Reshaping a nanobody against a DUF5619 protein

The surface this nanobody covers is made of a strand, the loop that follows it and one face of a helix. It belongs to a DUF5619 domain-containing protein from a Deltaproteobacteria bacterium, and it mixes charged side chains with nonpolar ones. All structures and binding changes here are computed, with none measured in a laboratory.

Target sequence: MLVNSSCKALEKRHLKNPISVQFNESPLDFEKAKGLAMDIAKKRSEDPMLLAWYDKKAARFSPSVECCDQEKPSWLVYAESRGADIIVEINDLEYVFAFCGSTM

Starting nanobody sequence: QVQLVESGGGSVQAGGSLRLSCAASGTISNIMIMGWFRQAPGKEREGVAALYTISGTTYYADSVKGRFTVSLDNAKNTVYLQMNSLKPEDTALYYCAAGKLVPLPGGGYELYPYWGQGTQVTVSA

Co-folded model of the target and the binder:
Amino acid sequence: MLVNSSCKALEKRHLKNPISVQFNESPLDFEKAKGLAMDIAKKRSEDPMLLAWYDKKAARFSPSVECCDQEKPSWLVYAESRGADIIVEINDLEYVFAFCGSTM
Amino acid sequence: QVQLVESGGGSVQAGGSLRLSCAASGTISNIMIMGWFRQAPGKEREGVAALYTISGTTYYADSVKGRFTVSLDNAKNTVYLQMNSLKPEDTALYYCAAGKLVPLPGGGYELYPYWGQGTQVTVSA
């Protein structure tokens, strides 16, 4: 069911302390972006868990959750509610990956 | 500064094998990806194989899948490309590349590319 709410398209200001990365050397697809983001997360946490992601060019994201009265995308709200603390953003929001991991 | 030195190129008959090596030195912390590109005369440089250094995940161009294998020896900071079942169309100058995560002024990072000088691979029919 579509809900008429305050859900919004992703903007940079929605991301909390993201690790922002520019990667311009070769064509980047979702799987390459995910692999890069996972390795960046592994530098911050031994076993990070991917909670949510966004692929701008494909207009796809995960998880698919219903919008609620939030100022941010529903997949990001979901990730934050599940403890996401590692956010990797690649090529100016072309890809975003939200992980939960331990600090150390 | 990262220096990359390739070796192992040469001439081989179709169906043969070669193993390329690329030793990395210098400030090699935060190298996130290592891999191989190639360029044949008159063609654009293309990616051949890549390896993410922490997870070990690998990627291959469709044209080399099943024939080429990329691997990393962390103790020697050396990436390898094992090339089997070589074909004349594999003839090219092969470059080692490394992507290093480098901070930008004002925040964020760039995955900055370092390149070797290349090693020639020639496959005769």

The covered strand spans target residues I19 to Q22, the loop includes F23 and E25, and the helix face runs from E31 to R44. Residues are numbered sequentially along each chain, without an antibody numbering scheme. Mutations are always in the binder. Each step alters the template, meaning the best design so far, and is judged against it.

1. Does Y52->F make the binder less sticky toward the target? Prediction: yes, far less sticky. In the template, Y52 of CDR2 rests on target G35 and L36 and hydrogen bonds to the backbone of target K32. Phenylalanine keeps the ring but lacks the hydroxyl, and the variant cannot be placed reliably on the target. This suggests that the hydroxyl helps fix the ring against the helix.

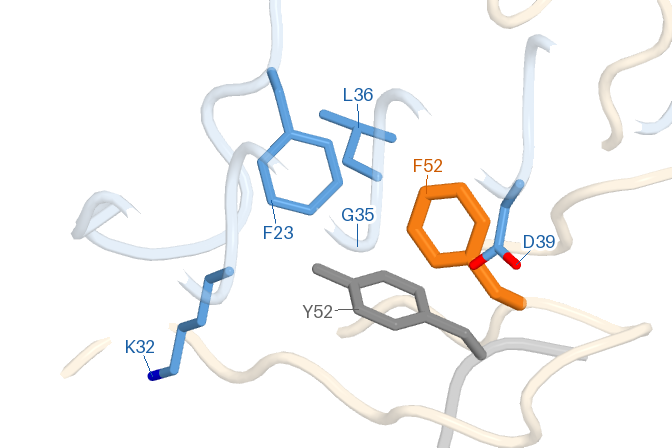
Y52->F beside target K32, G35 and L36, with the old side chain gray, the new one orange and target residues blue. In every panel, a dashed line is a polar contact in that particular model; only those that persist from model to model count as bonds in the text.

2. Is the variant with I54->T, Y59->R and L101->R expected to keep, gain or lose binding? Prediction: likely to lose a great deal. In CDR2, I54 lies against target D39, K42 and K43, while Y59 lies against target E31 and K32 and hydrogen bonds to the E31 backbone. L101 of CDR3 touches target V21 and I40. No dependable complex emerges. Arginine seems ill suited to that nonpolar pair, but the three mutations cannot be judged separately.

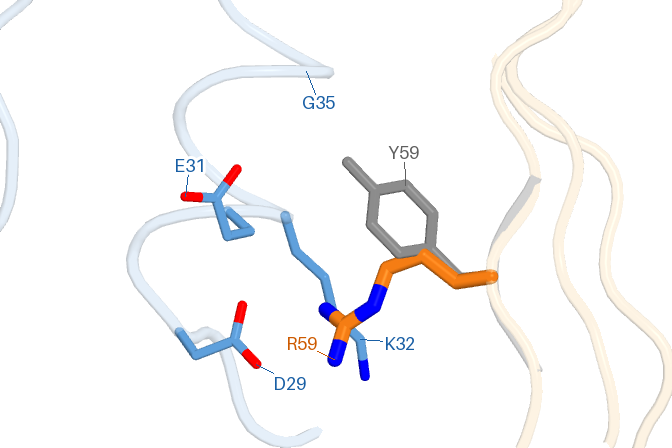
Y59->R near target E31 and K32, with the variant laid onto the template's pose.

3. Can L101->I be regarded as beneficial for engaging the target? Prediction: no, it is severely detrimental. The leucine meets target V21 and I40, between strand and helix, whereas the isoleucine variant finds no convincing binding position. The two residues are equally large and similarly nonpolar, so shape is the likely issue: isoleucine branches closer to the backbone, which may disturb the fit or the loop.

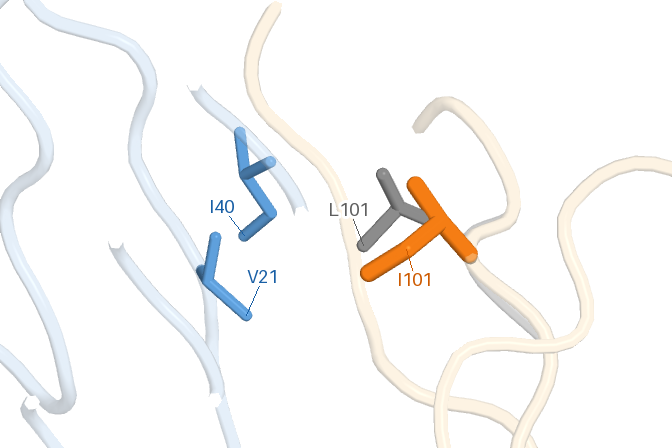
L101->I with target V21 and I40.

4. What is the effect of G108->P on affinity for the target? Prediction: affinity decreases. G108 of CDR3 only grazes target S20, and proline makes fuller contact with it. Binder Y52, T53 and S55 also add contacts along the helix, while framework residue W115 leaves target E25. These changes do not readily explain the decline. Proline may restrict the backbone just where CDR3 joins the target strand.

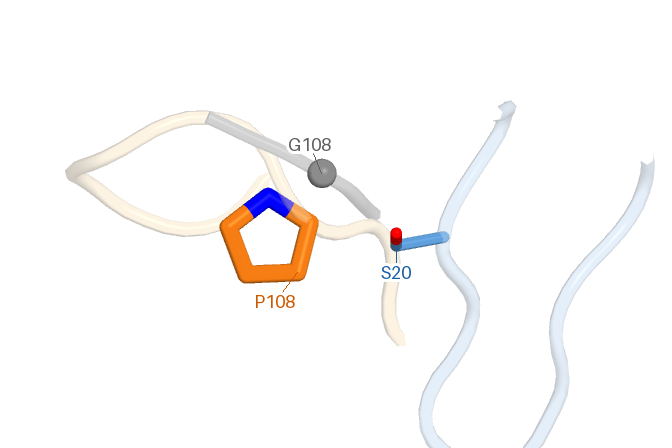
G108->P next to target S20.

5. Do M32->Y, Y109->L and P113->H together strengthen or weaken the complex? Prediction: they weaken it greatly. M32 of CDR1 sits against target D39, I40 and K43. In CDR3, Y109 touches target I19 and pairs its backbone with target S20 and Q22, and P113 rests on target E25. The variant's placement is too uncertain to read new contacts. A rigid ring might crowd the space that flexible methionine fills, though any of the mutations could be responsible.

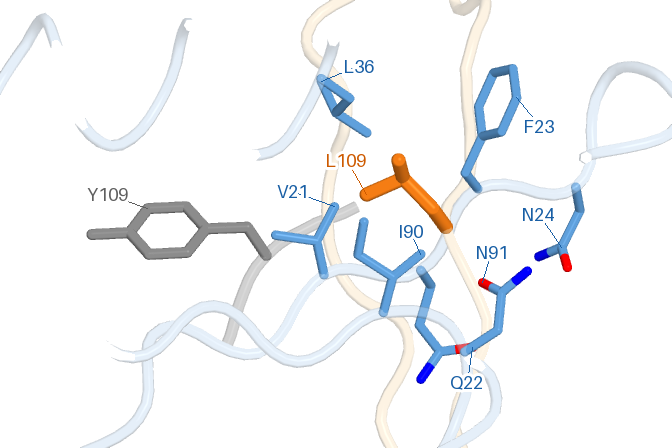
Y109->L near target V21, Q22 and F23, with the variant laid onto the template's pose.

6. With N30->W, Y52->I and L101->F, does the binder become less sticky? Prediction: yes, by a wide margin. N30 of CDR1 normally hydrogen bonds to target K43, Y52 holds the helix, and L101 meets target V21 and I40. No credible arrangement of the two chains is found. Isoleucine cannot supply the hydrogen bond of Y52, which fits step 1, but the larger rings at 30 and 101 may contribute too.

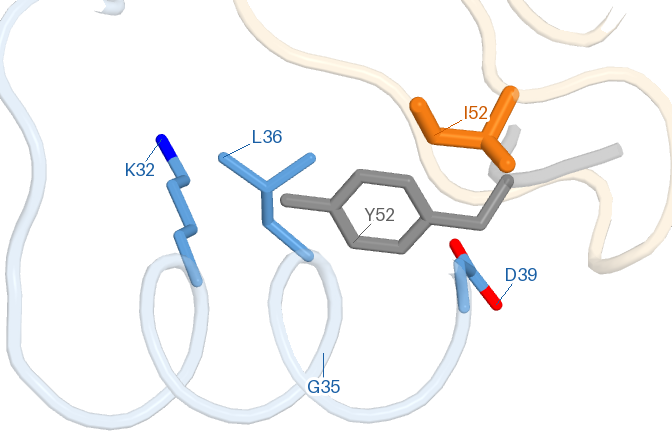
Y52->I beside target K32, G35, L36 and D39.

7. Should the variant with M32->R, L111->N and P113->R keep, gain or lose binding? Prediction: a heavy loss is likely. L111 of CDR3 pairs its backbone with target Q22 and sets its side chain against target F23 and L36. M32 and P113 contact the helix and loop, respectively. The variant has no trustworthy pose. Asparagine is a poor chemical match for F23 and L36, and arginine at 32 could be repelled by target K43, but neither idea is tested alone.

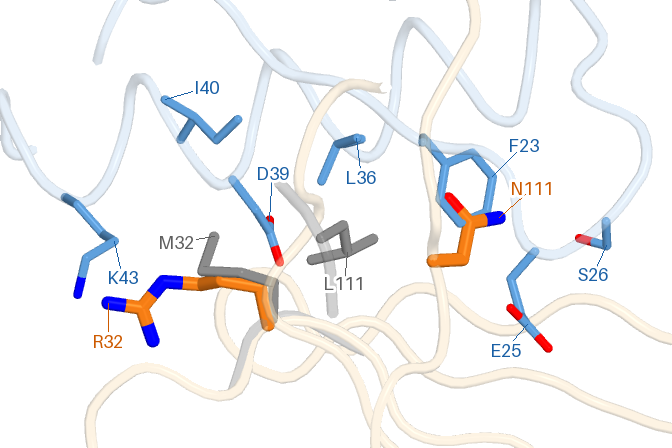
M32->R and L111->N among target F23, L36, D39, I40 and K43, with the variant laid onto the template's pose.

8. Is Y52->A beneficial for engagement of the target? Prediction: no, it is highly detrimental. Alanine gives up the tyrosine's contacts with target K32, G35 and L36, and merely brushes target D39. The binder shifts: its I54 loses hold of D39, its N30 now bonds to target K43 through backbone, and its F37 and T58 reach target E25 and K32, respectively. The tyrosine therefore seems to help position the whole binder.

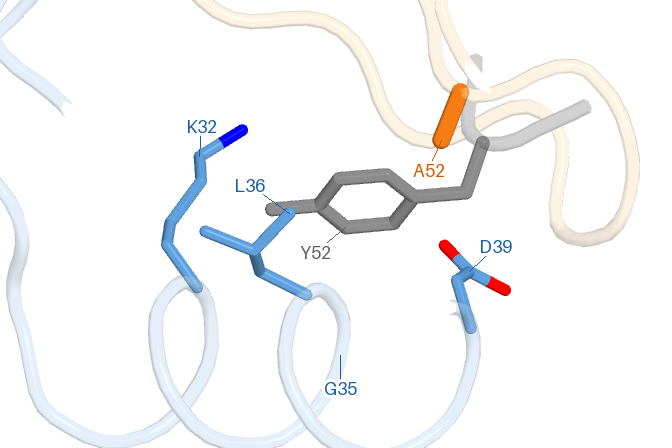
Y52->A with target K32, G35, L36 and D39.

9. How do M32->Y, S55->N and E110->N affect affinity? Prediction: affinity falls sharply. S55 of CDR2 hydrogen bonds to target D39 through both side chain and backbone, M32 lies against the same stretch of helix, and E110 of CDR3 scarcely meets target Q22. The modelling settles on no reliable complex. M32->Y is shared with step 5, making it a suspect, but the longer asparagine at 55 might also spoil the bonding to D39.

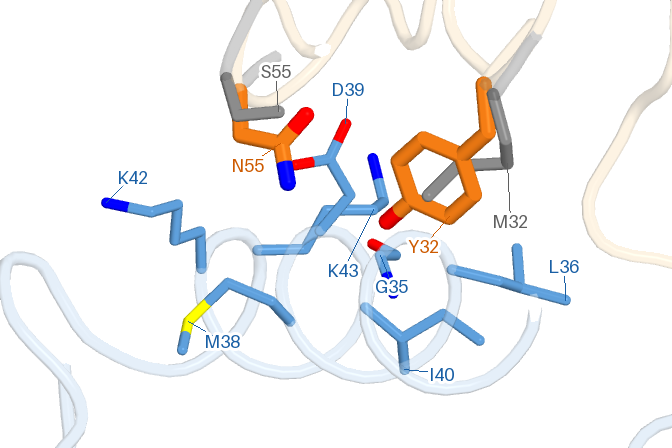
M32->Y and S55->N near target D39, I40, K42 and K43, with the variant laid onto the template's pose.

10. Does L111->Y strengthen or weaken the complex? Prediction: it weakens it drastically. Leucine fits against target F23 and L36 while its backbone bonds to target Q22. With tyrosine, the binder's position becomes uncertain. A longer, rigid side chain with a polar tip may not fit this nonpolar spot while preserving the backbone pairing.

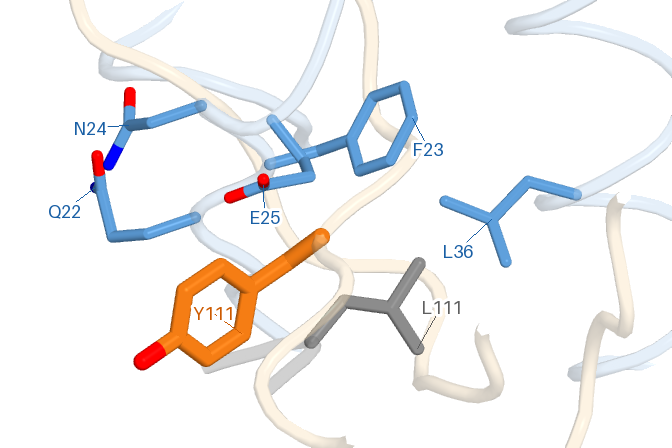
L111->Y near target Q22, F23 and L36, with the variant laid onto the template's pose.

11. Do L104->Q, G108->K and P113->R make the binder less sticky? Prediction: no, it is about equally sticky. All three lie in CDR3. Position 104 loses its faint touch on target Q22. K108 contacts target S20 and forms a salt bridge with target D92, but also approaches the positive target K12. R113 keeps the contact with target E25 and adds a salt bridge, while binder W115 loses E25. Gains and costs may cancel, or these exposed charge pairs may be worth little. The template stays unchanged.

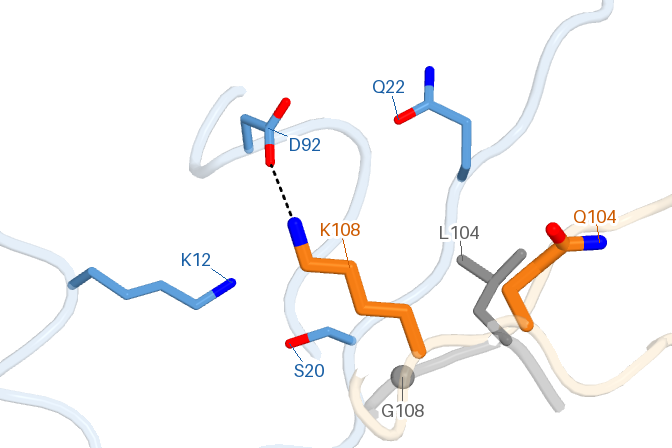
G108->K and L104->Q with target K12, S20, Q22 and D92.

12. Is the Y52->W variant expected to keep, gain or lose binding? Prediction: likely to lose much of it. Tyrosine lies over target G35 and L36 and bonds to the target K32 backbone, but the tryptophan variant yields no believable pose. Tryptophan can donate a hydrogen bond, though from a different place on a wider ring. Taken with phenylalanine and alanine, this suggests that the site needs both tyrosine's shape and its hydroxyl.

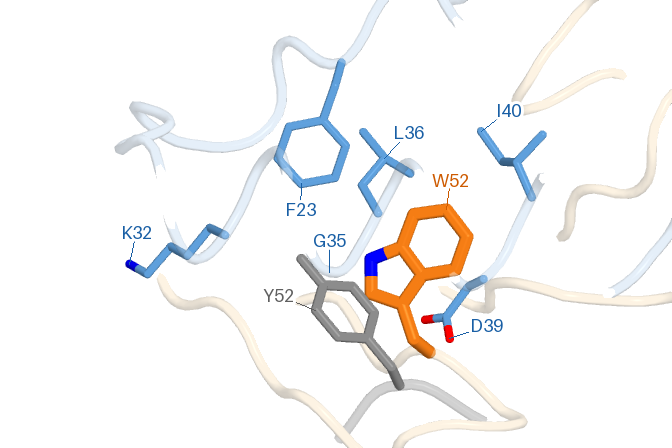
Y52->W beside target K32, G35, L36 and D39.

13. Can L111->F be considered beneficial? Prediction: no, it is strongly detrimental. Phenylalanine would offer target F23 and L36 a nonpolar partner, as leucine does, yet the variant cannot be positioned with any assurance. The hydroxyl alone therefore cannot account for step 10. More likely, an aromatic ring is too bulky or the wrong shape here.

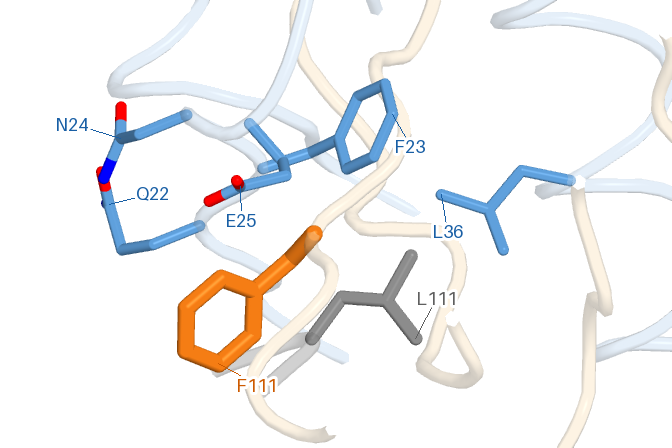
L111->F near target Q22, F23 and L36, with the variant laid onto the template's pose.

14. What does E110->K do to affinity? Prediction: affinity increases. Both glutamate and lysine at this CDR3 position make only glancing contact with target Q22. Elsewhere, binder S55 gains contact with target K42, and binder W115 loses target E25. Direct contacts do not explain the gain, although reversing the charge may suit the nearby acidic E25. This variant becomes the template.

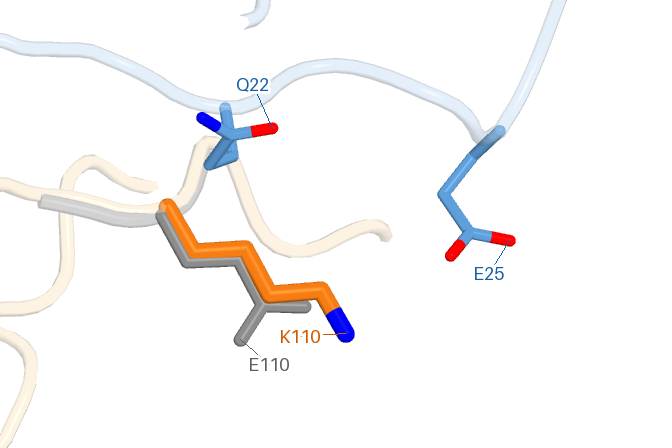
E110->K with target Q22 and E25.

15. Do S29->D, G56->R and G99->F strengthen or weaken the complex? Prediction: they strengthen it. Binder positions 29 in CDR1 and 56 in CDR2 have no lasting contact with the target before or after. G99 in CDR3 has none either, but F99 lies against target F23 and E25. Binder I33 now reaches F23 as well, while binder S55 loses target K42. Filling space beside F23 is a plausible explanation, though no variant isolates it. All three mutations join E110->K in the template.

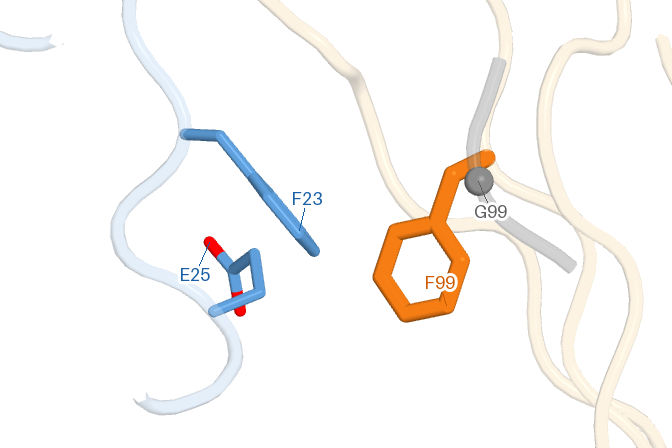
G99->F with target F23 and E25.

16. With L111->G, does the binder become less sticky? Prediction: yes, much less sticky. Glycine retains the backbone bonding to target Q22 but has no side chain to meet target F23 and L36. Binder M32 picks up L36, binder L104 picks up Q22, and binder L101 trades target V21 for I40, evidently without making up the loss. Backbone pairing alone seems insufficient: this site appears to need filling, but with something smaller than a ring.

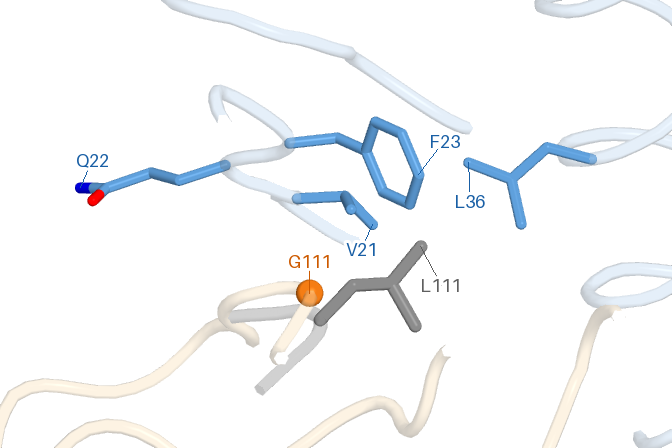
L111->G with target V21, Q22, F23 and L36.

17. Is the Y109->H variant likely to keep, gain or lose binding? Prediction: likely to keep it. Histidine loses the tyrosine's contact with target I19 but preserves the backbone pairing with target S20 and Q22. It adds a side-chain hydrogen bond to the S20 backbone, and binder K110 settles against Q22. The pairing may matter more than the particular ring, or the new contacts may offset the old. The template retains Y109.

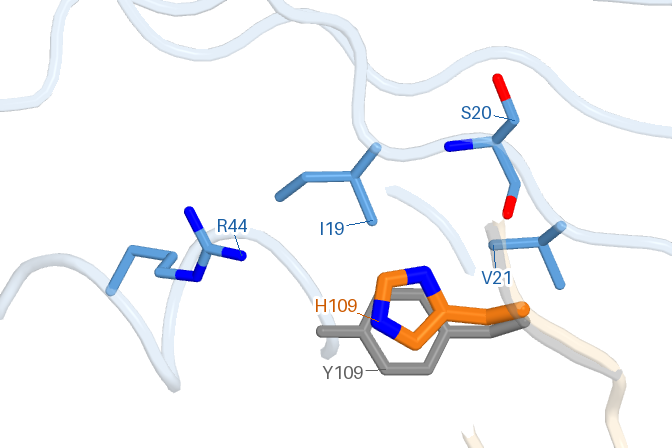
Y109->H with target I19, S20 and V21.

18. Are I33->L, F99->M and K110->G beneficial for engaging the target? Prediction: no, together they are very detrimental. I33 of CDR1 touches target F23, but leucine makes no sustained contact. M99 still meets target F23 and E25, and G110, like the lysine, only skims target Q22. Looser packing around F23, loss of the positive charge and a more flexible CDR3 are all possible causes that this step cannot separate.

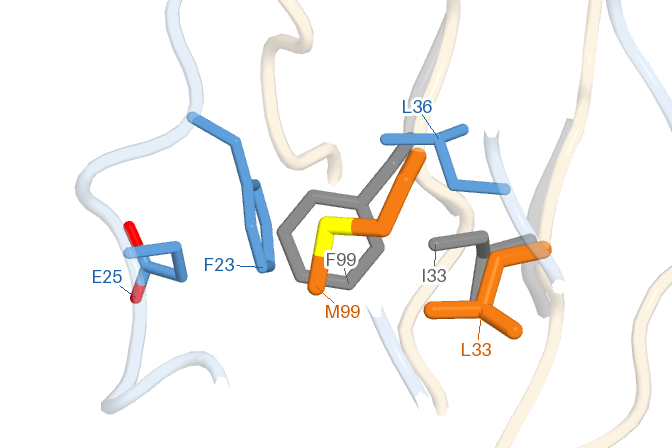
F99->M and I33->L with target F23, E25 and L36.

The best design overall is the template from step 15, carrying S29->D, G56->R, G99->F and E110->K. It is predicted to bind far better than the starting nanobody, and its interface is modelled with confidence.

Final sequence: QVQLVESGGGSVQAGGSLRLSCAASGTIDNIMIMGWFRQAPGKEREGVAALYTISRTTYYADSVKGRFTVSLDNAKNTVYLQMNSLKPEDTALYYCAAFKLVPLPGGGYKLYPYWGQGTQVTVSA

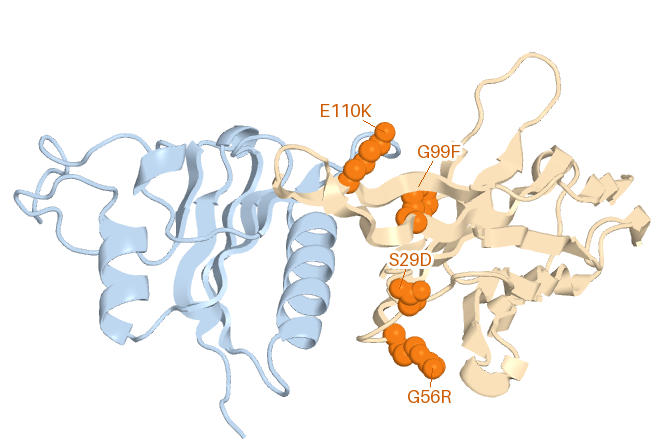
The whole final complex, with the target pale blue, the binder pale orange and side chains that differ from the start as orange spheres.

On the target's helix, the predictions favor tyrosine at binder position 52, with its ring on G35 and L36 and its hydroxyl on the K32 backbone. Binder N30, M32, I54, S55 and Y59 complete that contact. They are changed only in combinations, so their individual needs remain uncertain.

Along the target's strand, the predictions favor backbone pairing from binder positions 109 and 111, with tyrosine or histidine at 109. Leucine is preferred both at 111, against target F23 and L36, and at 101, against target V21. Lysine is favored over glutamate at 110. Binder F99 and I33 give further cover to target F23, although the evidence for them comes from combined mutations.

The changes to avoid, according to these predictions, are replacing Y52, putting an aromatic ring or glycine at 111, and introducing isoleucine at 101 or proline at 108. Added salt bridges at the edge bring no net predicted gain in the combination tried. The target appears to favor an exact fit at the center of the interface, with room for improvement at neighboring positions that start with little contact.